How can a small helical protein grip a surface where exposed aromatic rings lie among acidic and polar side chains? It has to cover the greasy patches without stranding groups that need water or a hydrogen bond. That is the problem posed by this site on a DUF4303 domain-containing protein from Cronobacter.

Target sequence: IPPFDFCSFNEKLKDIIKEIFAETIKKHADETINSFVLYTTDEVSFIATAFNTKEHFERLAKNNNEDEFYKYSTANWKYEGTEDKNCNEIFILSEQLEEYSALLLTDASLRTFRNKLIDNCALVLEELKQENFFKDHCKNTVTLMVNLAQDDLPTAKYKKLIQQLN

Starting minibinder, 76 residues: FNIYKLKNFVINILYNKVRYMLRRYGTEEDRERFQEEMDRIEELIEDGSFTEEDLEELEAFLRELLAELQAKAEGR

The predicted pose of the binder on its target:
Amino acid sequence: IPPFDFCSFNEKLKDIIKEIFAETIKKHADETINSFVLYTTDEVSFIATAFNTKEHFERLAKNNNEDEFYKYSTANWKYEGTEDKNCNEIFILSEQLEEYSALLLTDASLRTFRNKLIDNCALVLEELKQENFFKDHCKNTVTLMVNLAQDDLPTAKYKKLIQQLN
Amino acid sequence: FNIYKLKNFVINILYNKVRYMLRRYGTEEDRERFQEEMDRIEELIEDGSFTEEDLEELEAFLRELLAELQAKAEGR
Repeated sequence: IPPFDFCSFNEKLKDIIKEIFAETIKKHADETINSFVLYTTDEVSFIATAFNTKEHFERLAKNNNEDEFYKYSTANWKYEGTEDKNCNEIFILSEQLEEYSALLLTDASLRTFRNKLIDNCALVLEELKQENFFKDHCKNTVTLMVNLAQDDLPTAKYKKLIQQLN
Repeated sequence: FNIYKLKNFVINILYNKVRYMLRRYGTEEDRERFQEEMDRIEELIEDGSFTEEDLEELEAFLRELLAELQAKAEGR
């Protein structure tokens, strides 16, 4: 099968992230959004976003006394950023991932594609950071992350990506 | 059974969040309840009888279960 066109995918993803992030910051200006993640699934069936706020993190950490866990446990985060119907573009982009991953017949080929997607998501976030996109749209520092929906990234990879992006 | 084949972005997000929260905060009863609903949906799809109403009921189920699990995470 032909290789997946990450160059085209990354360009579209970058534009989509800009729209989602800017709208989410504006919509929740009364809160302190301090965390942003791109995530996919083990099956590479979609790509999605999530956001956390300082206020939500502090409430969860206080109630459970596990600061580091809630800082990086993206399933507990406050907003997805795709709640509005104008986010159809991320659904269309996700269909491209699902269609390609459905052609991958071995666990090894799926794992290779998933790893490449994770690395390309990190590249997109690095490019946006180098362009000062996050700084221009958010006065406070935003922790950037890439993850799998079930927290299934190996711990070493997960920590490396956090260190790379932040 | 692959629920992502329903091609419903909201269901995909809710399903993944519920699976994560069940692993972290769910009781055995919560997991059984979730599995029973997944089995019910699978049967409807295999029978060719899955409807838009079933999709709406699935979304409501996932939202309700997610809210219960989130309350456990926040109140415990």

All structures and outcomes here are computed predictions, untested by experiment. Each trial alters the baseline, meaning the best design so far.

What happens with F9M+N16Y, both in the binder's first helix?

Prediction: Computed binding goes up, and the pair enters the baseline. N16 lay against target F46, with a backbone hydrogen bond to Q150. Y16 covers target T41, F46 and A149 and hydrogen-bonds to E43, a plausible fit for a ring with a polar tip. M9 keeps target I90 but trades F46, T82 and F91 for A48. Neither change can be credited alone.

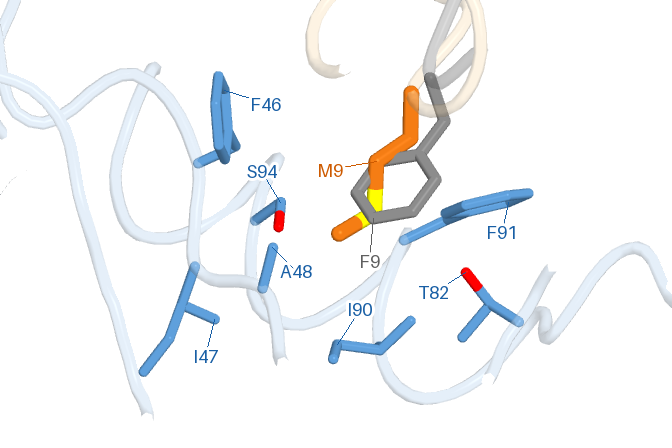
F9M near target F46, A48, I90 and F91, with the old side chain gray, the new one orange and target residues blue. In every panel, a dashed line is a polar contact in that particular model; the text follows the consensus of the predictions, so the two can differ.

How does Y16I+Y20S, which removes two rings from that helix, fare?

Prediction: Computed binding is essentially level, so the baseline stays. I16 still meets target F46 and A149 but loses the bond to E43. Y20 hydrogen-bonded to target S73 and rested on A75 and Q150, which S20 only grazes. New bonds from binder K17 and R23 may compensate, or the two changes may offset each other.

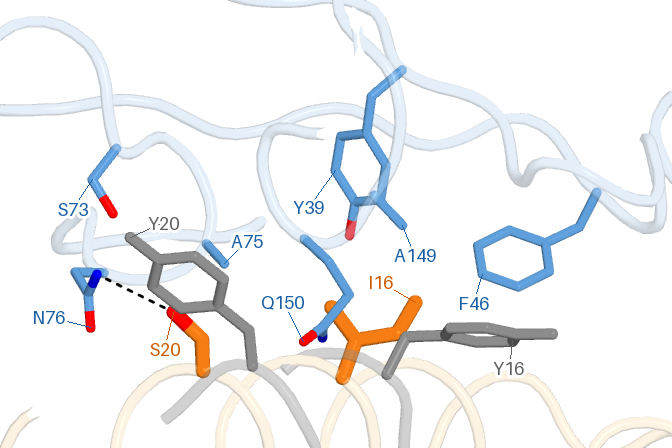
Y16I+Y20S beside target F46, S73, A75, A149 and Q150.

What about N12Q+Y20V, along the same helix?

Prediction: This design is predicted to bind more tightly and becomes the baseline. The longer Q12 keeps the contact with target F46 and adds a hydrogen bond to S45. V20 gives up the bond to target S73 and sits against F69 and A75, which may suit a compact nonpolar group. Either change could be responsible.

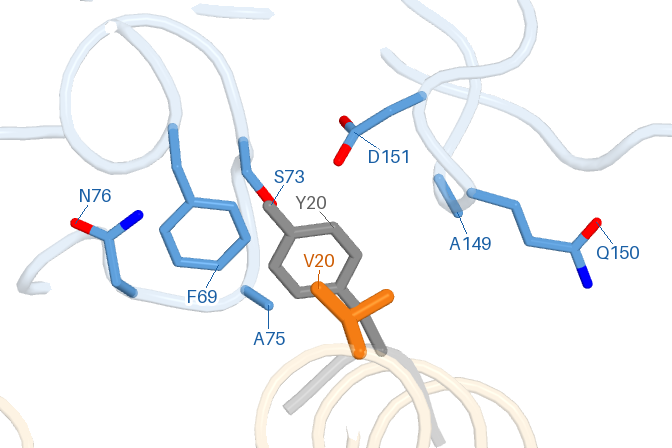
Y20V among target F69, S73, A75 and Q150.

What follows from K17M+M21E, which shifts the first helix's charge?

Prediction: The pair is strongly disfavored by the calculation and is dropped. K17 formed a salt bridge with target E80, and M21 leaned on target N76. The variant cannot be placed reliably, so its contacts are unknown. Removing a positive charge and adding a negative one near an acidic surface is a possible cause.

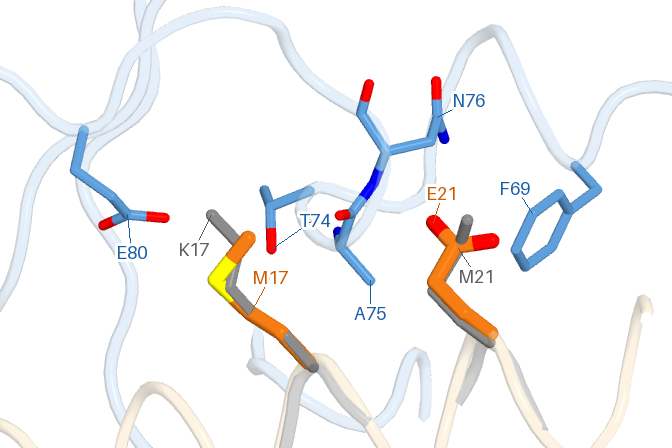
K17M+M21E overlaid on the earlier design's pose, near target A75, N76 and E80.

Where does M9L+V20Y lead?

Prediction: Computed binding goes down, and the baseline stands. In that baseline M9 touches target F46, A48, I90 and F91, whereas branched L9 keeps only F46 and F91. Y20 reaches more of the target than valine did and hydrogen-bonds to its D151, but binder Q12 loses its bond to target S45. Extra contact in one place may disturb the fit in another.

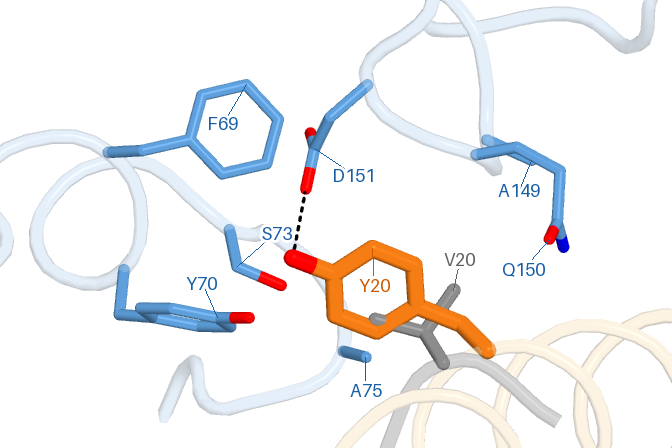
V20Y beside target F69, S73, A75 and D151.

What does R24Y+Q70E do, with one change in the first helix and one in the third?

Prediction: It is computed to be favorable, and both changes are carried forward. R24 formed salt bridges with target E66 and D67. Y24 surrenders these, stays against target F69 and hydrogen-bonds to D151, while binder Y25 gains a bond to target N76. Position 70 goes from glancing contact to nothing steady, so the tyrosine is the likelier contributor, though it is not tested alone.

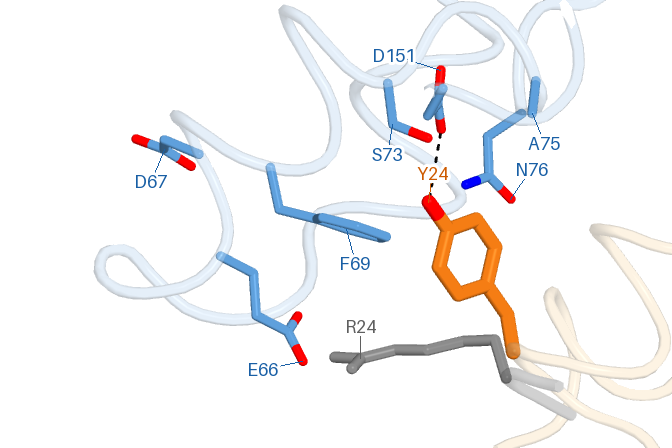
R24Y with target E66, D67, F69 and D151.

How does the first helix respond to I13E+Y24F?

Prediction: The variant is predicted to bind far more weakly and is set aside. I13 nestled against target F46, A48 and E80, and Y24 bonded to target D151. No dependable pose emerges for the variant. Glutamate would presumably put a charge into a partly greasy patch beside another acid, and phenylalanine lacks the hydroxyl for the bond.

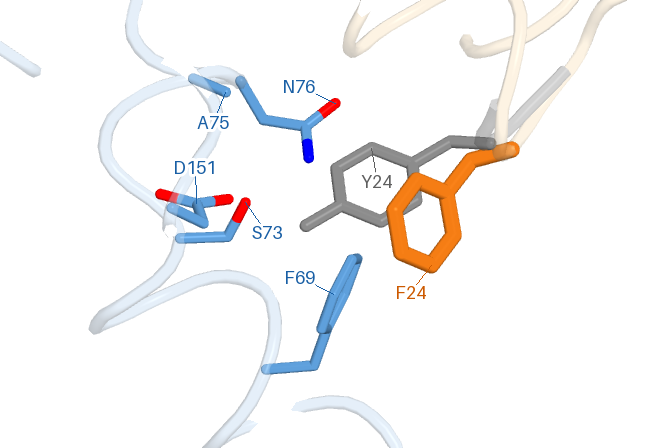
Y24F superimposed on the earlier design's pose, near target F69 and D151.

What if two side chains are shortened, as in Y24V+E74D?

Prediction: Computed binding falls steeply, so neither change is kept. V24 still touches target F69 but cannot bond to D151, and binder R23 and Y25 lose their hydrogen bonds to target Q150 and N76. In the third helix, D74 retains the salt bridge that E74 made with target R59, which suggests that the trouble lies nearer position 24.

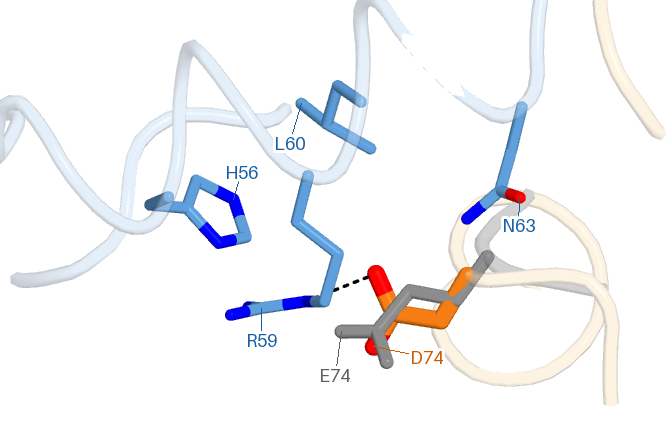
E74D beside target H56, R59, L60 and N63.

And R19D+V20Y, at neighboring positions in the first helix?

Prediction: This is computed to be highly unfavorable, leaving the baseline intact. D19 hydrogen-bonds to target Q150, where R19 simply rested. Y20 keeps valine's contacts and adds bonds to target S73, N76 and D151. However, binder R23 and Y24 lose their bonds to target Q150 and D151, so the new residues may be competing with their neighbors for partners.

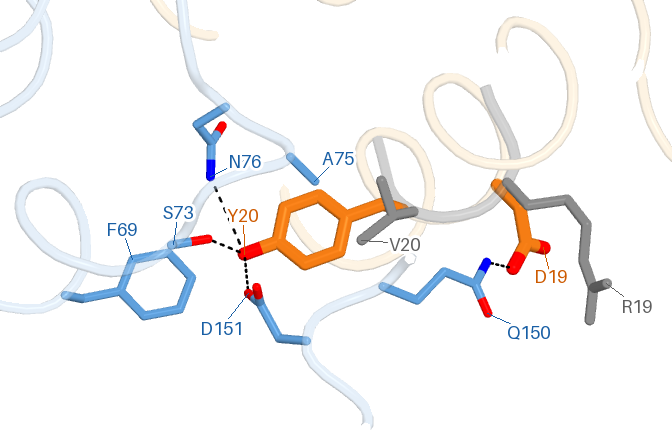
R19D+V20Y among target S73, N76, Q150 and D151.

What is the effect of I13V+R23Y?

Prediction: The pair is predicted to weaken binding greatly and is discarded. Valine shortens the side chain that reached target F46, A48 and E80. Tyrosine replaces an arginine that bonded to the backbone of target Q150 and paired with D152. Either loss could matter, but the variant's placement is too uncertain to show what happens.

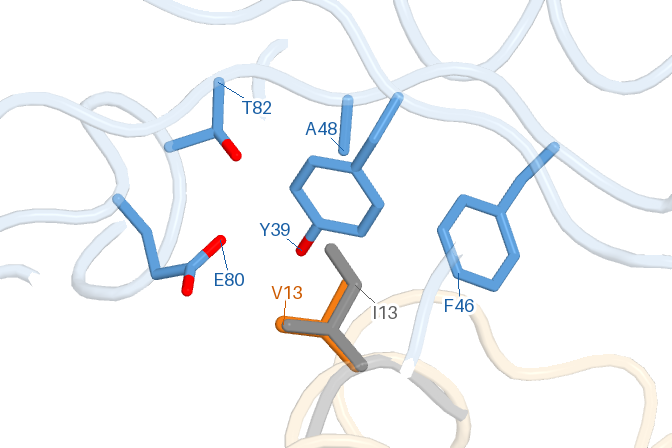
I13V laid over the earlier design's pose, near target F46, A48 and E80.

What comes of N2Q+I11V, in the binder's opening loop and first helix?

Prediction: The calculation favors this design, which becomes the baseline. Neither position has a lasting contact with the target before or after, so the contacts do not explain the gain.

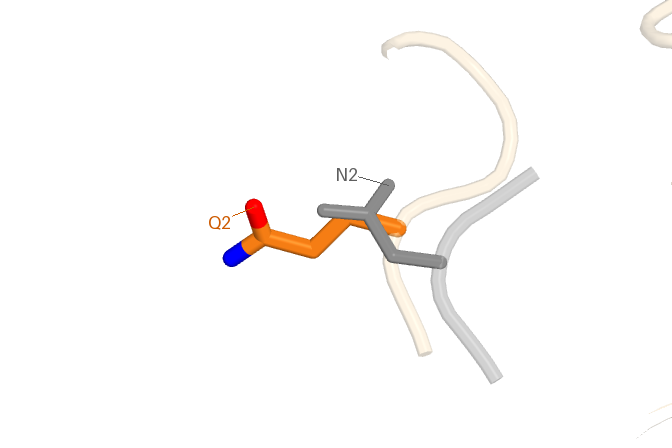
N2Q, with no target residue near enough to draw.

How does V20N+A73M compare?

Prediction: It is predicted to bind more weakly and is not adopted. V20 lay on target A75 and Q150, while N20 keeps A75 and bonds to the backbone of A149. In the third helix, M73 settles on target L60, which alanine only brushed, and on N76. Binder Y4 and M9 lose contacts farther along the interface, which may outweigh these additions.

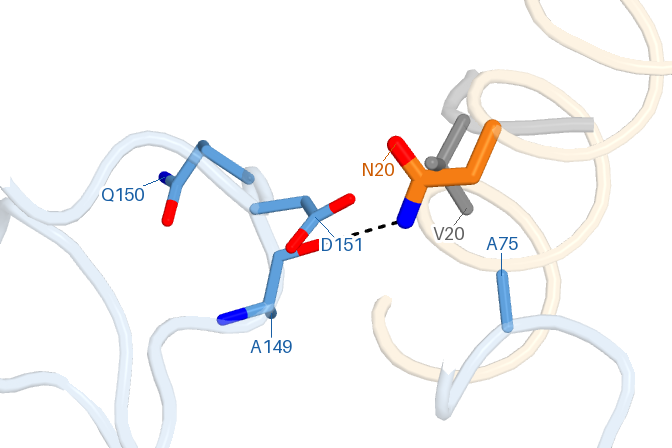
V20N beside target A75, A149 and Q150.

What happens with M21L+E56Q?

Prediction: There is no clear shift in computed binding, and the baseline is retained. L21 rests on target A75 and N76, which M21 only skimmed, but neighboring binder Y25 loses its bond to target Y70, perhaps an even trade. Position 56, in the third helix, makes no steady contact in either form.

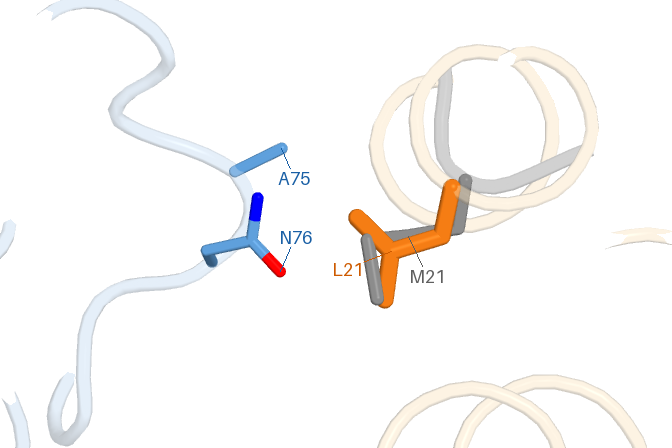
M21L next to target A75 and N76.

What about Y4S+M9F, in the opening loop and first helix?

Prediction: The pair is disfavored by the calculation and is left out. Y4 lay against target E43 and S45, whereas little S4 scarcely reaches the surface. F9 keeps target F46 and F91 but exchanges A48 and T82 for S94 and E95. A rigid ring may be unable to follow methionine's path, though the loss of Y4 could also explain the result.

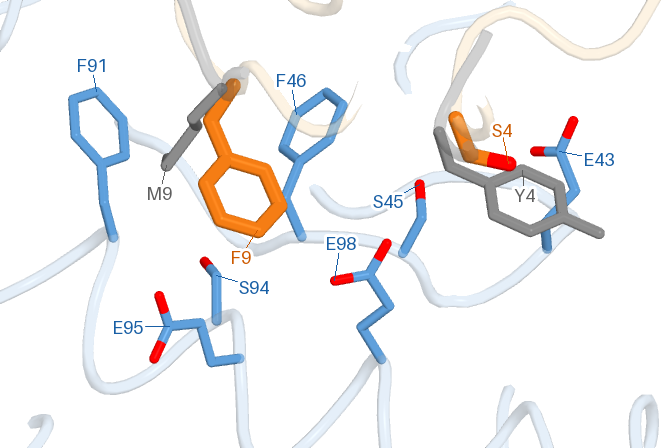
Y4S+M9F among target E43, S45, F46, F91 and S94.

How does the chemically conservative M9L+Y16F fare?

Prediction: Computed binding drops, so the baseline holds. F16 covers the same target residues as Y16 but lacks its hydrogen bond to target E43. L9 touches target I90 while losing A48 and T82. Both leucine variants miss A48, hinting that methionine's reach matters, although the missing hydroxyl may count here too.

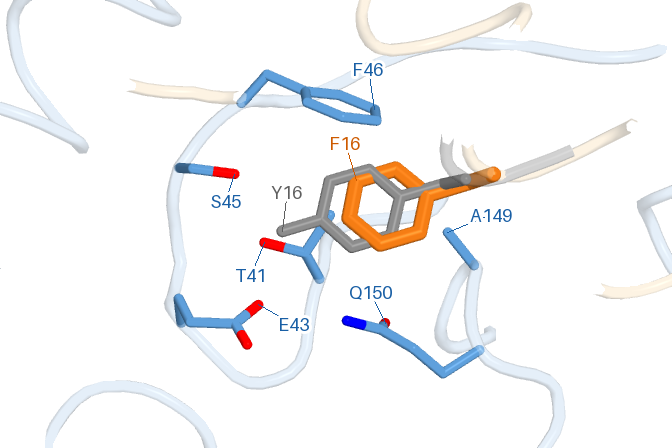
Y16F with target T41, E43, F46 and A149.

What does Y24N+E74D do?

Prediction: It is predicted to weaken binding and is not kept. N24 stays against target F69 but loses the bond to D151, probably because it is too short. D74 loses the backbone bond that E74 made to target K62 and only brushes R59, L60 and N63. Both trials containing E74D also remove Y24, so their effects cannot be separated.

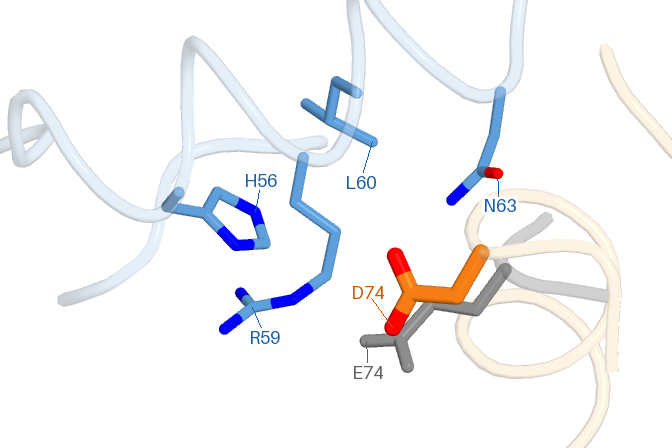
E74D near target H56, R59, L60 and N63.

The best design overall carries N2Q+F9M+I11V+N12Q+N16Y+Y20V+R24Y+Q70E and is predicted to bind far more tightly than the start, with a confidently modelled interface.

Final sequence: FQIYKLKNMVVQILYYKVRVMLRYYGTEEDRERFQEEMDRIEELIEDGSFTEEDLEELEAFLRELLAELEAKAEGR

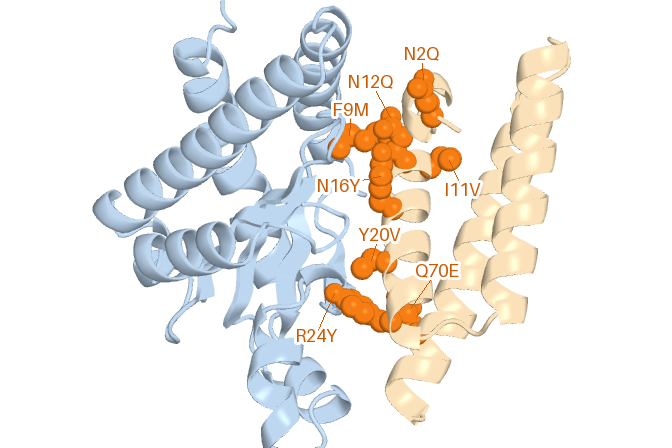
The whole final complex, with the target pale blue, the binder pale orange and side chains that differ from the start as orange spheres.

What, then, does this target want? Since the changes come in pairs, preferences at single positions are inferences. The predictions favor a first helix that surrounds target F46, with flexible, nonpolar M9 and I13 also reaching target A48, and Q12 offering an amide to target S45. They favor tyrosines at binder positions 16 and 24, each laying its ring on a target phenylalanine (F46 or F69) and bonding to an acid (E43 or D151). Between them, compact V20 suits target A75. Binder R23 and Y25 add hydrogen bonds, while Y4, K7, E74 and R76 hold the margins.

The predictions disfavor designs that put acids at binder positions 13, 19 or 21, replace M9 with leucine or phenylalanine, exchange V20 for tyrosine or asparagine, or give up Y4, K17, R23 or Y24. They also warn against judging a change by its own new contacts, since these can come at the expense of others along the helix.